Q: Which surface of the target does this binder cover?

A: The target is a flavin mononucleotide-binding protein from Flavobacteriaceae. The binder, a 93-residue minibinder, covers a largely helical face, along with a neighbouring loop and the edge of some strands.

Q: These are the starting sequences.

Target: MRRNLEEKEGIELLKNNYVGYLAYVLGSTPYIVPITYYYDSDTHTITSYSSIGHKLDAMRKNPSVVLGVNKIDSVSNWQSIQVHGTFEELEGIDAKHMLHEFSEGVKSILSRTKGNDAKFISEFSAKIESEAPPVVFRIKIGDIVGKLREH

Starting binder: QSLEEEDELHFSPKDAKDVKRAIKILKNGEDDDDELRELAESLKKSNNRMARDIGEIVEIFLERKKNNPDEEENRFLALFVARFLTFAYKLMQ

Computed backbone of the complex, before any changes:
Amino acid sequence: MRRNLEEKEGIELLKNNYVGYLAYVLGSTPYIVPITYYYDSDTHTITSYSSIGHKLDAMRKNPSVVLGVNKIDSVSNWQSIQVHGTFEELEGIDAKHMLHEFSEGVKSILSRTKGNDAKFISEFSAKIESEAPPVVFRIKIGDIVGKLREH
Amino acid sequence: QSLEEEDELHFSPKDAKDVKRAIKILKNGEDDDDELRELAESLKKSNNRMARDIGEIVEIFLERKKNNPDEEENRFLALFVARFLTFAYKLMQ
């Protein structure tokens, strides 16, 4: 059975995942890359970080973004959402405060016992890059839409 | 809460050194769990909140690794932790 996800179900998917695909636009060209994120249910915001580079430059020019989050167990059992939102760059003490909140997400990931989620998350973290300090950013959530299939 | 104190904004030289060493162990796949545990214990006693958070993260990783026979998974989790520590290290400089 396939259906649209209710907002509550989409939020639950956000809360229980830490990797998504961030879509952004530079000029007329769309781009999509995996990111690690943390959803803060108290503020209803998504926090992530980026190295200086193409993605950050693009989002500074056009802050409209989409975060895709999936949980795929099989072809007949999956959930998928798109979070339409707005990029906001955090600076100074606000960025450092959000880093602590993000660390709670990291502790949660490590405390869970699911093997396939660990492989998925660690694949994206293997690409450690930048010489420059990273930038902490927020996605202000505008709309969450999604679909679910279950046997 | 003294969120704007200098201890909250930057790592001390000792904390920075400990975090950097932990990153190296995790990234290189070094089998230095005893040293990593000592670093975690030291960081958990820091006056800096992020240093304490890092110490807790490293401790949680080590406990999970201890109970997990999947060496490939442990390697990927080590790299995941190293990425976060690198991010925090650079931000807290």

What is the evidence for each design?

A: All structures, and all verdicts on whether a substitution strengthens, weakens or maintains binding, are computed rather than measured.

Q: Is the L9I variant predicted to be a poorer binder than the starting design?

A: No, it is predicted to be equivalent. L9, in the binder's first helix, rests against the target's I93 and K96 and makes a backbone hydrogen bond to K96. Isoleucine does the same, so either branched hydrocarbon seems to serve. The starting design remains the running best.

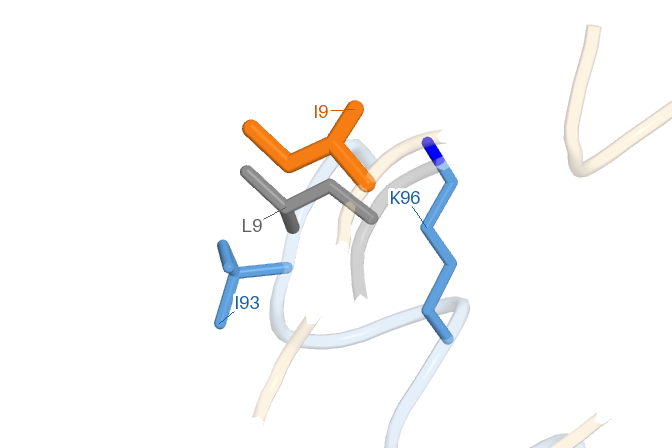
L9I beside the target's I93 and K96, with the old side chain in gray, the new one in orange and target residues in blue. Each close-up shows one of several predicted models, with close polar atoms joined by dashes; the description keeps to bonds found in a majority of the models.

Q: Does L3I leave the predicted affinity intact?

A: Yes, it is essentially intact. Position 3 is also in the first helix, but neither leucine nor isoleucine there makes lasting contact with the target. The substitution is not kept.

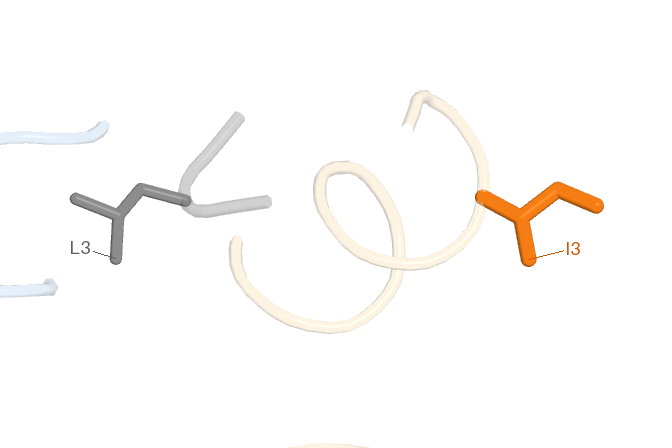
L3I, with the old binder laid onto the new pose and no target residue close enough to draw.

Q: How does modelled binding shift, if at all, with L3F?

A: It doesn't shift appreciably. The aromatic ring is larger than leucine but still finds no steady partner on the target. Elsewhere, the binder's R83 gains a hydrogen bond to the backbone of target S122 and some packing is lost, with no net benefit. L3 stays.

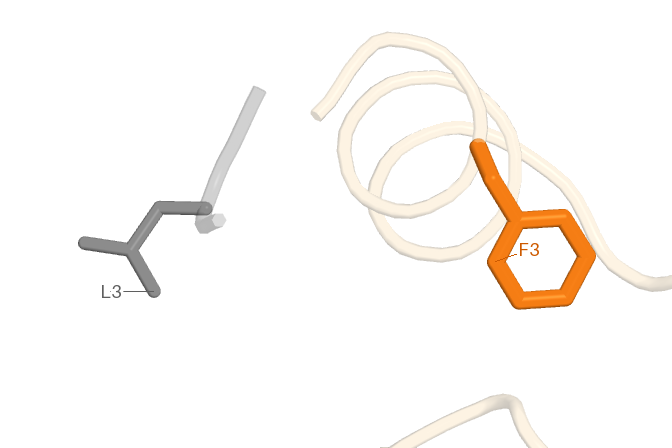
L3F, with the old binder overlaid on the new pose and no target residue near enough to show.

Q: Tell me whether E72S affects predicted binding.

A: It doesn't appear to. Position 72 lies in the binder's fifth helix, and neither glutamate nor serine engages the target consistently. The negative charge seems dispensable, and the running best is unchanged.

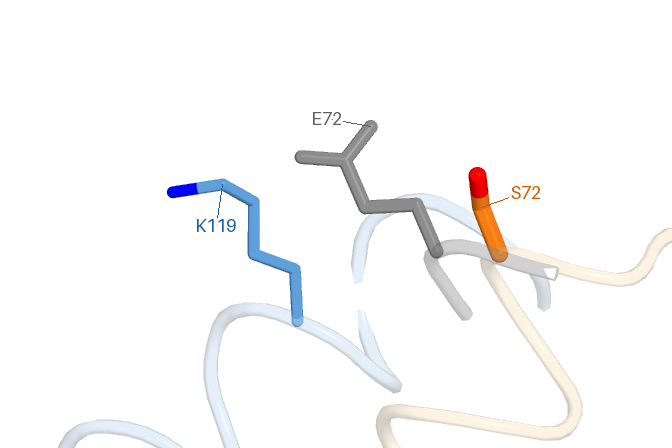
E72S, shown with the target's K119.

Q: Report the expected outcome of L3A relative to the running best.

A: Likely comparable. Alanine, like the leucine it replaces, has no stable contact with the target. Small, branched and aromatic side chains all fare alike here, which suggests that position 3 contributes little to the interface. The starting design stands.

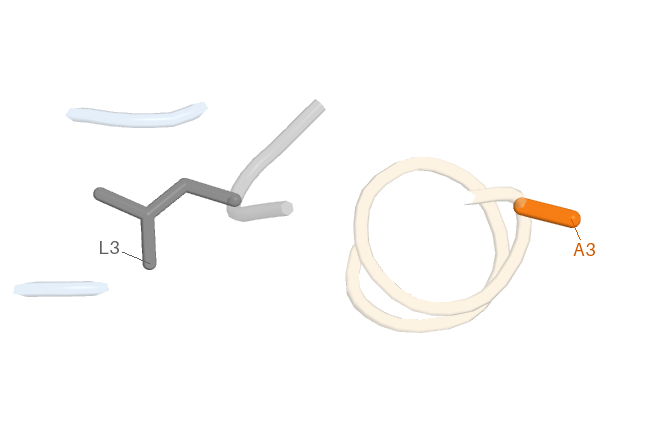
L3A, with the old binder superimposed on the new pose and no target residue within drawing range.

Q: Is I60V predicted to make a poorer binder than the running best?

A: No, it is predicted to be a far better binder. Position 60, in the fourth helix, lies against the target's K107 and L110, and valine keeps those contacts with one carbon fewer. The binder's F61 now reaches target L110, its F76 reaches A118, and its R83 bonds to the backbone of S122, although its D53 loses a salt bridge to K107. The smaller side chain may let the helices settle more closely onto the target. I60V becomes the running best.

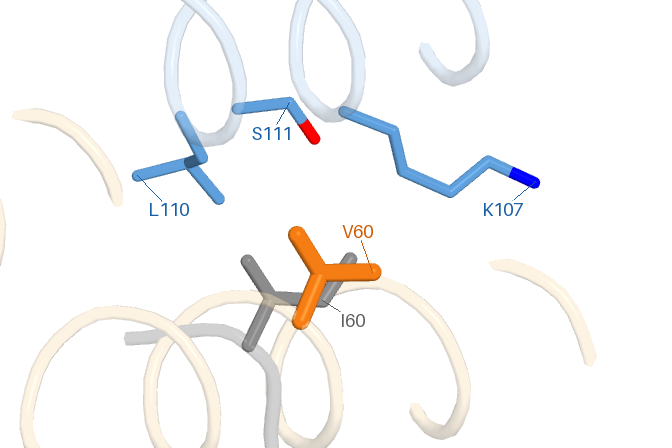
I60V beside the target's K107, L110 and S111.

Q: Does F76Q leave the modelled affinity intact?

A: No, it drops sharply. F76, in the fifth helix, lies across the target's A118, K119 and S122, with a backbone hydrogen bond to S122. Glutamine keeps these contacts and adds a side-chain hydrogen bond to S122. That bond apparently cannot replace the broad nonpolar face of the ring, so F76 is retained.

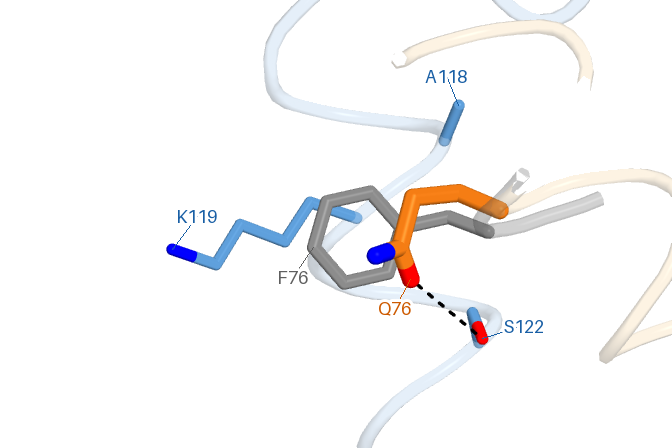
F76Q with the target's A118, K119 and S122.

Q: Could you tell me how predicted binding shifts with D53P?

A: It shifts strongly upward. D53, early in the fourth helix, hydrogen-bonds to the target's H100 and S103 but sits near the like charge of E104. Proline only grazes H100 and S103. The binder's R49 lets go of H100, while its M50 gains contact with target H97 and its F84 with target Y49.

Plausibly, proline removes both the repulsion and the cost of stripping water from a polar group, and its rigid ring is well tolerated near the start of a helix. The running best now carries I60V and D53P.

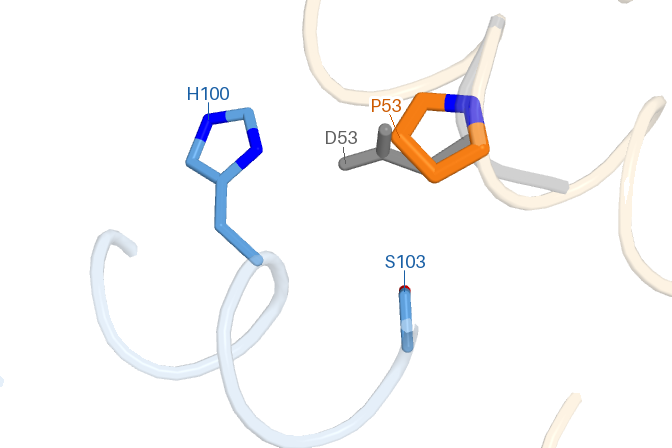
D53P next to the target's H100 and S103.

Q: Tell me whether V60R affects how the binder is predicted to bind.

A: It seems to: binding weakens greatly. Arginine still meets the target's K107 and L110 and adds a hydrogen bond to S111, but the binder's F80 loses contact with target S122 and S125. A long, positive side chain beside K107 may repel it and push the helices out of place. Together with the isoleucine result, this suggests a site with little room. V60 stays.

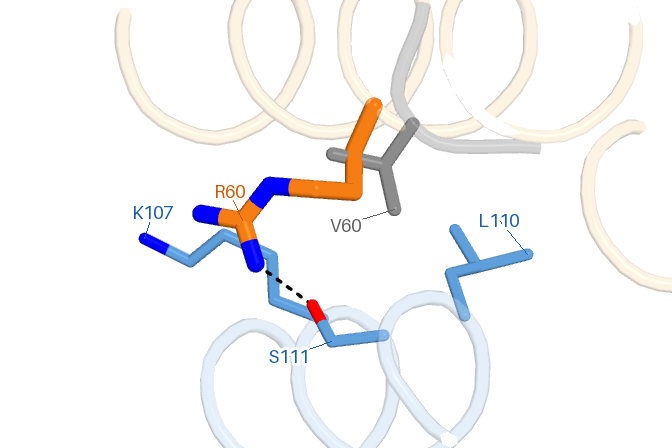
V60R alongside the target's K107, L110 and S111.

Q: Report the expected binding outcome of F87Y.

A: Likely much impaired. F87, in the fifth helix, nestles among the target's Y49, L99, F102, P134 and V136. Tyrosine's hydroxyl bonds to the backbone of V136, but the ring loses Y49 and F102. Accommodating the hydroxyl probably draws the ring away from its aromatic partners in this mostly nonpolar pocket. The substitution is dropped.

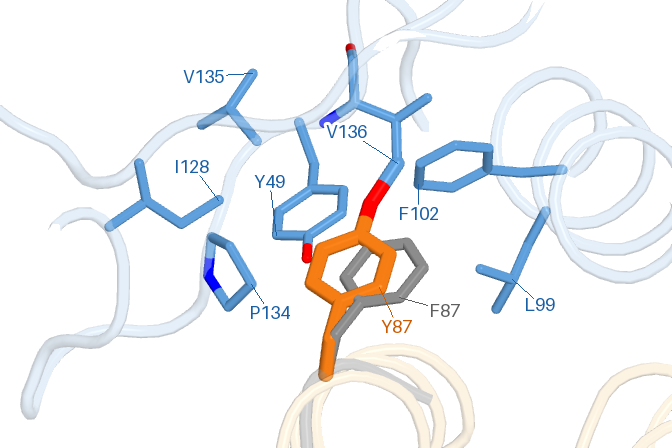
F87Y among the target's Y49, L99, F102, P134 and V136.

Q: Is the F76M variant a poorer binder in the predictions?

A: Yes, a poorer binder. Methionine keeps phenylalanine's contacts with the target's K119 and S122, including the backbone hydrogen bond, but loses A118. It is nonpolar, yet a slim, flexible chain presumably covers this patch less well than a flat ring. The running best keeps F76.

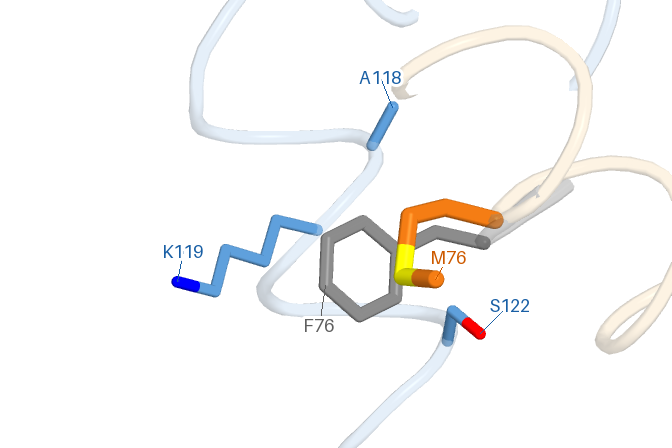
F76M against the target's A118, K119 and S122.

Q: Does F84R leave the computed affinity intact?

A: No, it falls steeply. F84 sits in the fifth helix at the heart of the interface, touching the target's Y49, L99, F102, S103 and V106. With arginine, the complex has no reliably predicted arrangement, so its contacts cannot be described. The likely cause is the cost of burying a charge in a largely hydrophobic site. F84 stays.

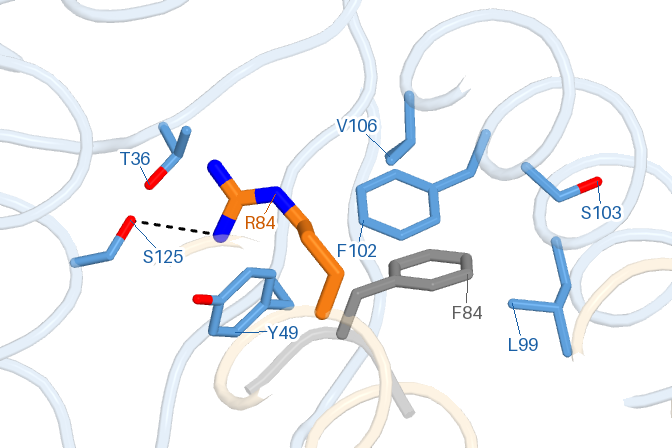
F84R with the target's Y49, L99, F102, S103 and V106.

Q: Which way, if any, does modelled binding shift with F76N?

A: It shifts far downward. Asparagine still touches the target's A118, K119 and S122, but the backbone hydrogen bond to S122 is gone, and the binder's F80 slips off target S122 and S125. Both amides give large predicted losses here and methionine a less severe one, suggesting that nonpolar surface matters and the aromatic ring supplies it best. F76 is kept.

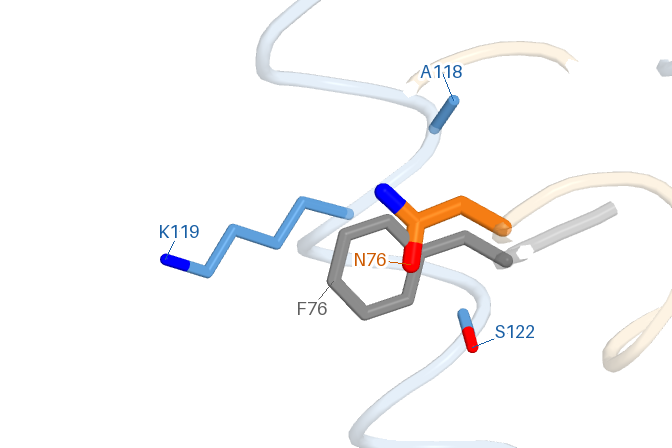
F76N near the target's A118, K119 and S122.

Q: Tell me whether L79F affects predicted binding.

A: It doesn't appear to. L79, in the fifth helix, only brushes the target's S122, and phenylalanine does no more. A ring seems to add little where it has no surface to lie on. The running best is unchanged.

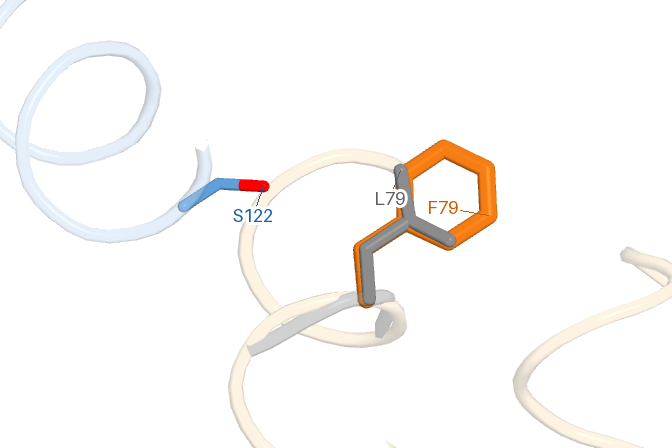
L79F beside the target's S122.

Q: Report the expected outcome of T86D relative to the running best.

A: Likely comparable. Threonine and aspartate at this fifth-helix position both make only glancing contact with the target's I128. The binder's F87 gains contact with I128, while its K90 loses a hydrogen bond to the backbone of target S130. The charge is probably tolerated because it stays at the rim, but it is not carried forward.

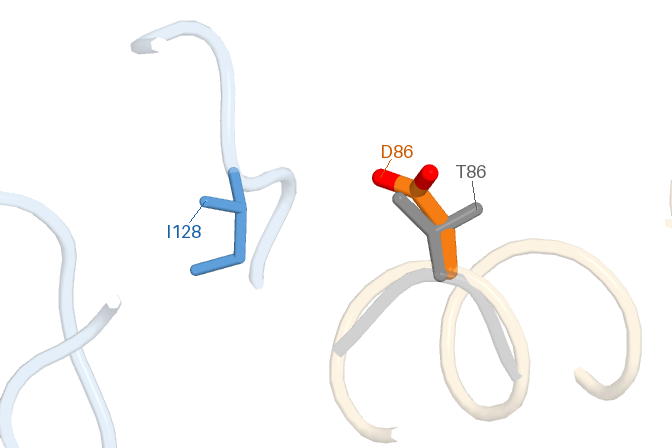
T86D next to the target's I128.

Q: Is the R64E variant expected to be a poorer binder?

A: No, it is expected to be about equivalent. R64, in the fourth helix, hydrogen-bonds to the backbone of the target's L110 and T113. Glutamate gives up those bonds and leans on L110 and S111 instead. Since even reversing the charge makes little difference, the bonds may be worth little at an edge where water can compete for them. R64 remains.

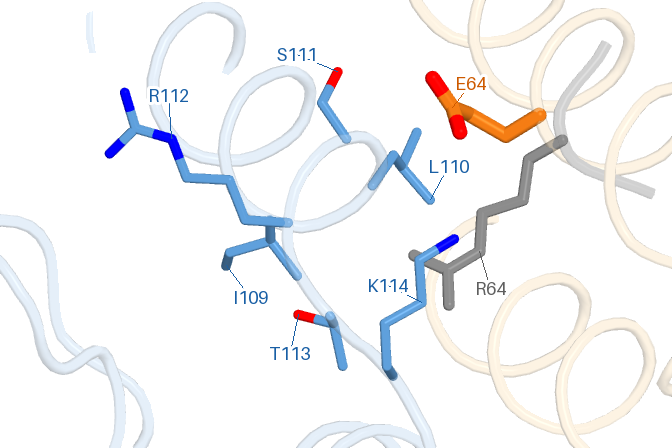
R64E with the target's stretch from I109 to K114.

Q: Does F84A leave the predicted affinity intact?

A: No, it drops a long way. Alanine still touches the target's F102 and V106 but cannot reach Y49, L99 or S103 as phenylalanine does, probably leaving a hollow in the interface. Taken with arginine, this suggests that position 84 needs both bulk and nonpolar character. The running best keeps F84.

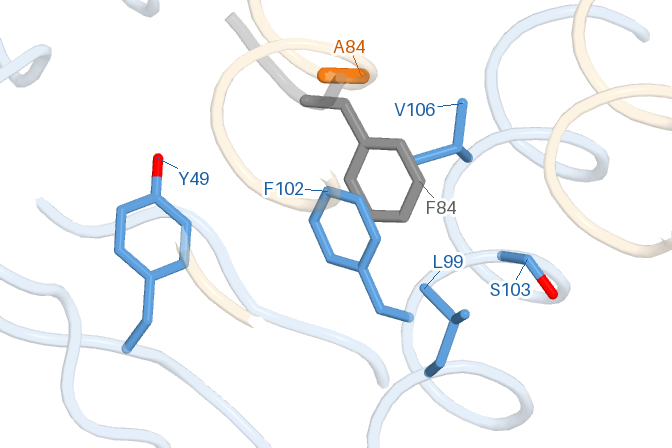
F84A amid the target's Y49, L99, F102, S103 and V106.

Q: Could you tell me how computed binding shifts, if at all, with P53Q?

A: It shifts sharply downward. Where proline barely meets the target's H100 and S103, glutamine presses against both and hydrogen-bonds to H100 and E104. Meanwhile, the binder's F84 loses target Y49, its F87 loses F102, and its M50 loses H97. Glutamine is neutral, so relief of repulsion alone is unlikely to explain proline's advantage. Both aspartate and glutamine engage H100, perhaps at the expense of hydrophobic packing nearby. P53 stays.

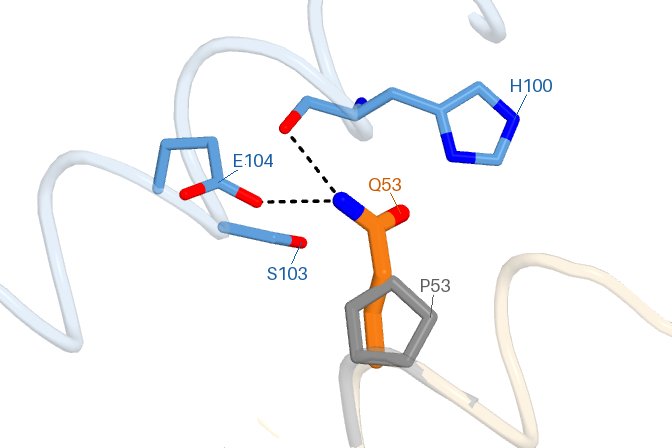
P53Q beside the target's H100, S103 and E104.

Q: Which design is best overall?

A: The one carrying I60V and D53P, which is predicted to bind far better than the starting design and has a confidently modelled interface.

Final binder: QSLEEEDELHFSPKDAKDVKRAIKILKNGEDDDDELRELAESLKKSNNRMARPIGEIVEVFLERKKNNPDEEENRFLALFVARFLTFAYKLMQ

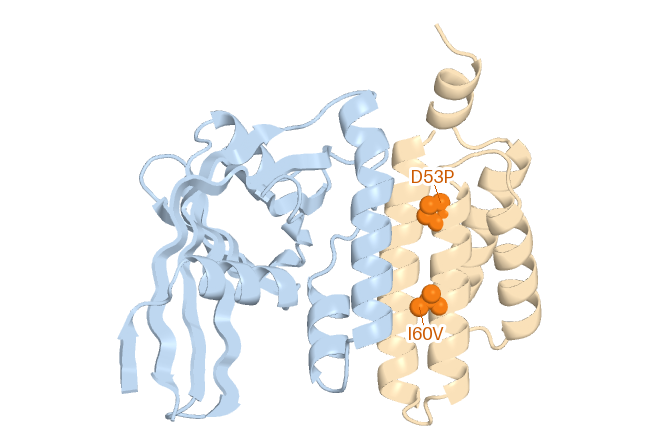
The final complex, with the target in pale blue, the binder in pale orange and the side chains at substitutions D53P and I60V as orange spheres.

Q: What does this target want from a binder?

A: The predictions favor a row of phenylalanines along the binder's fifth helix. F84 fills the site around the target's L99, F102 and V106, F87 occupies the adjoining pocket by Y49, P134 and V136, and F76 covers A118, K119 and S122. The binder's I57, L77 and F80 extend this nonpolar surface, though no substitution tests them.

On the fourth helix, the predictions favor compact side chains without polar groups: valine at 60, against the target's K107 and L110, and proline at 53, by H100 and S103. Binder positions 3, 9, 64, 72, 79 and 86 tolerate the substitutions tried, with no expected gain.

The predictions argue against shrinking or charging F84, replacing the ring at 76, or putting a long, charged side chain at 60. They also argue against trading nonpolar fit for a hydrogen bond, since F76Q, V60R, F87Y and P53Q each add hydrogen bonding to the target and each is predicted to bind far worse.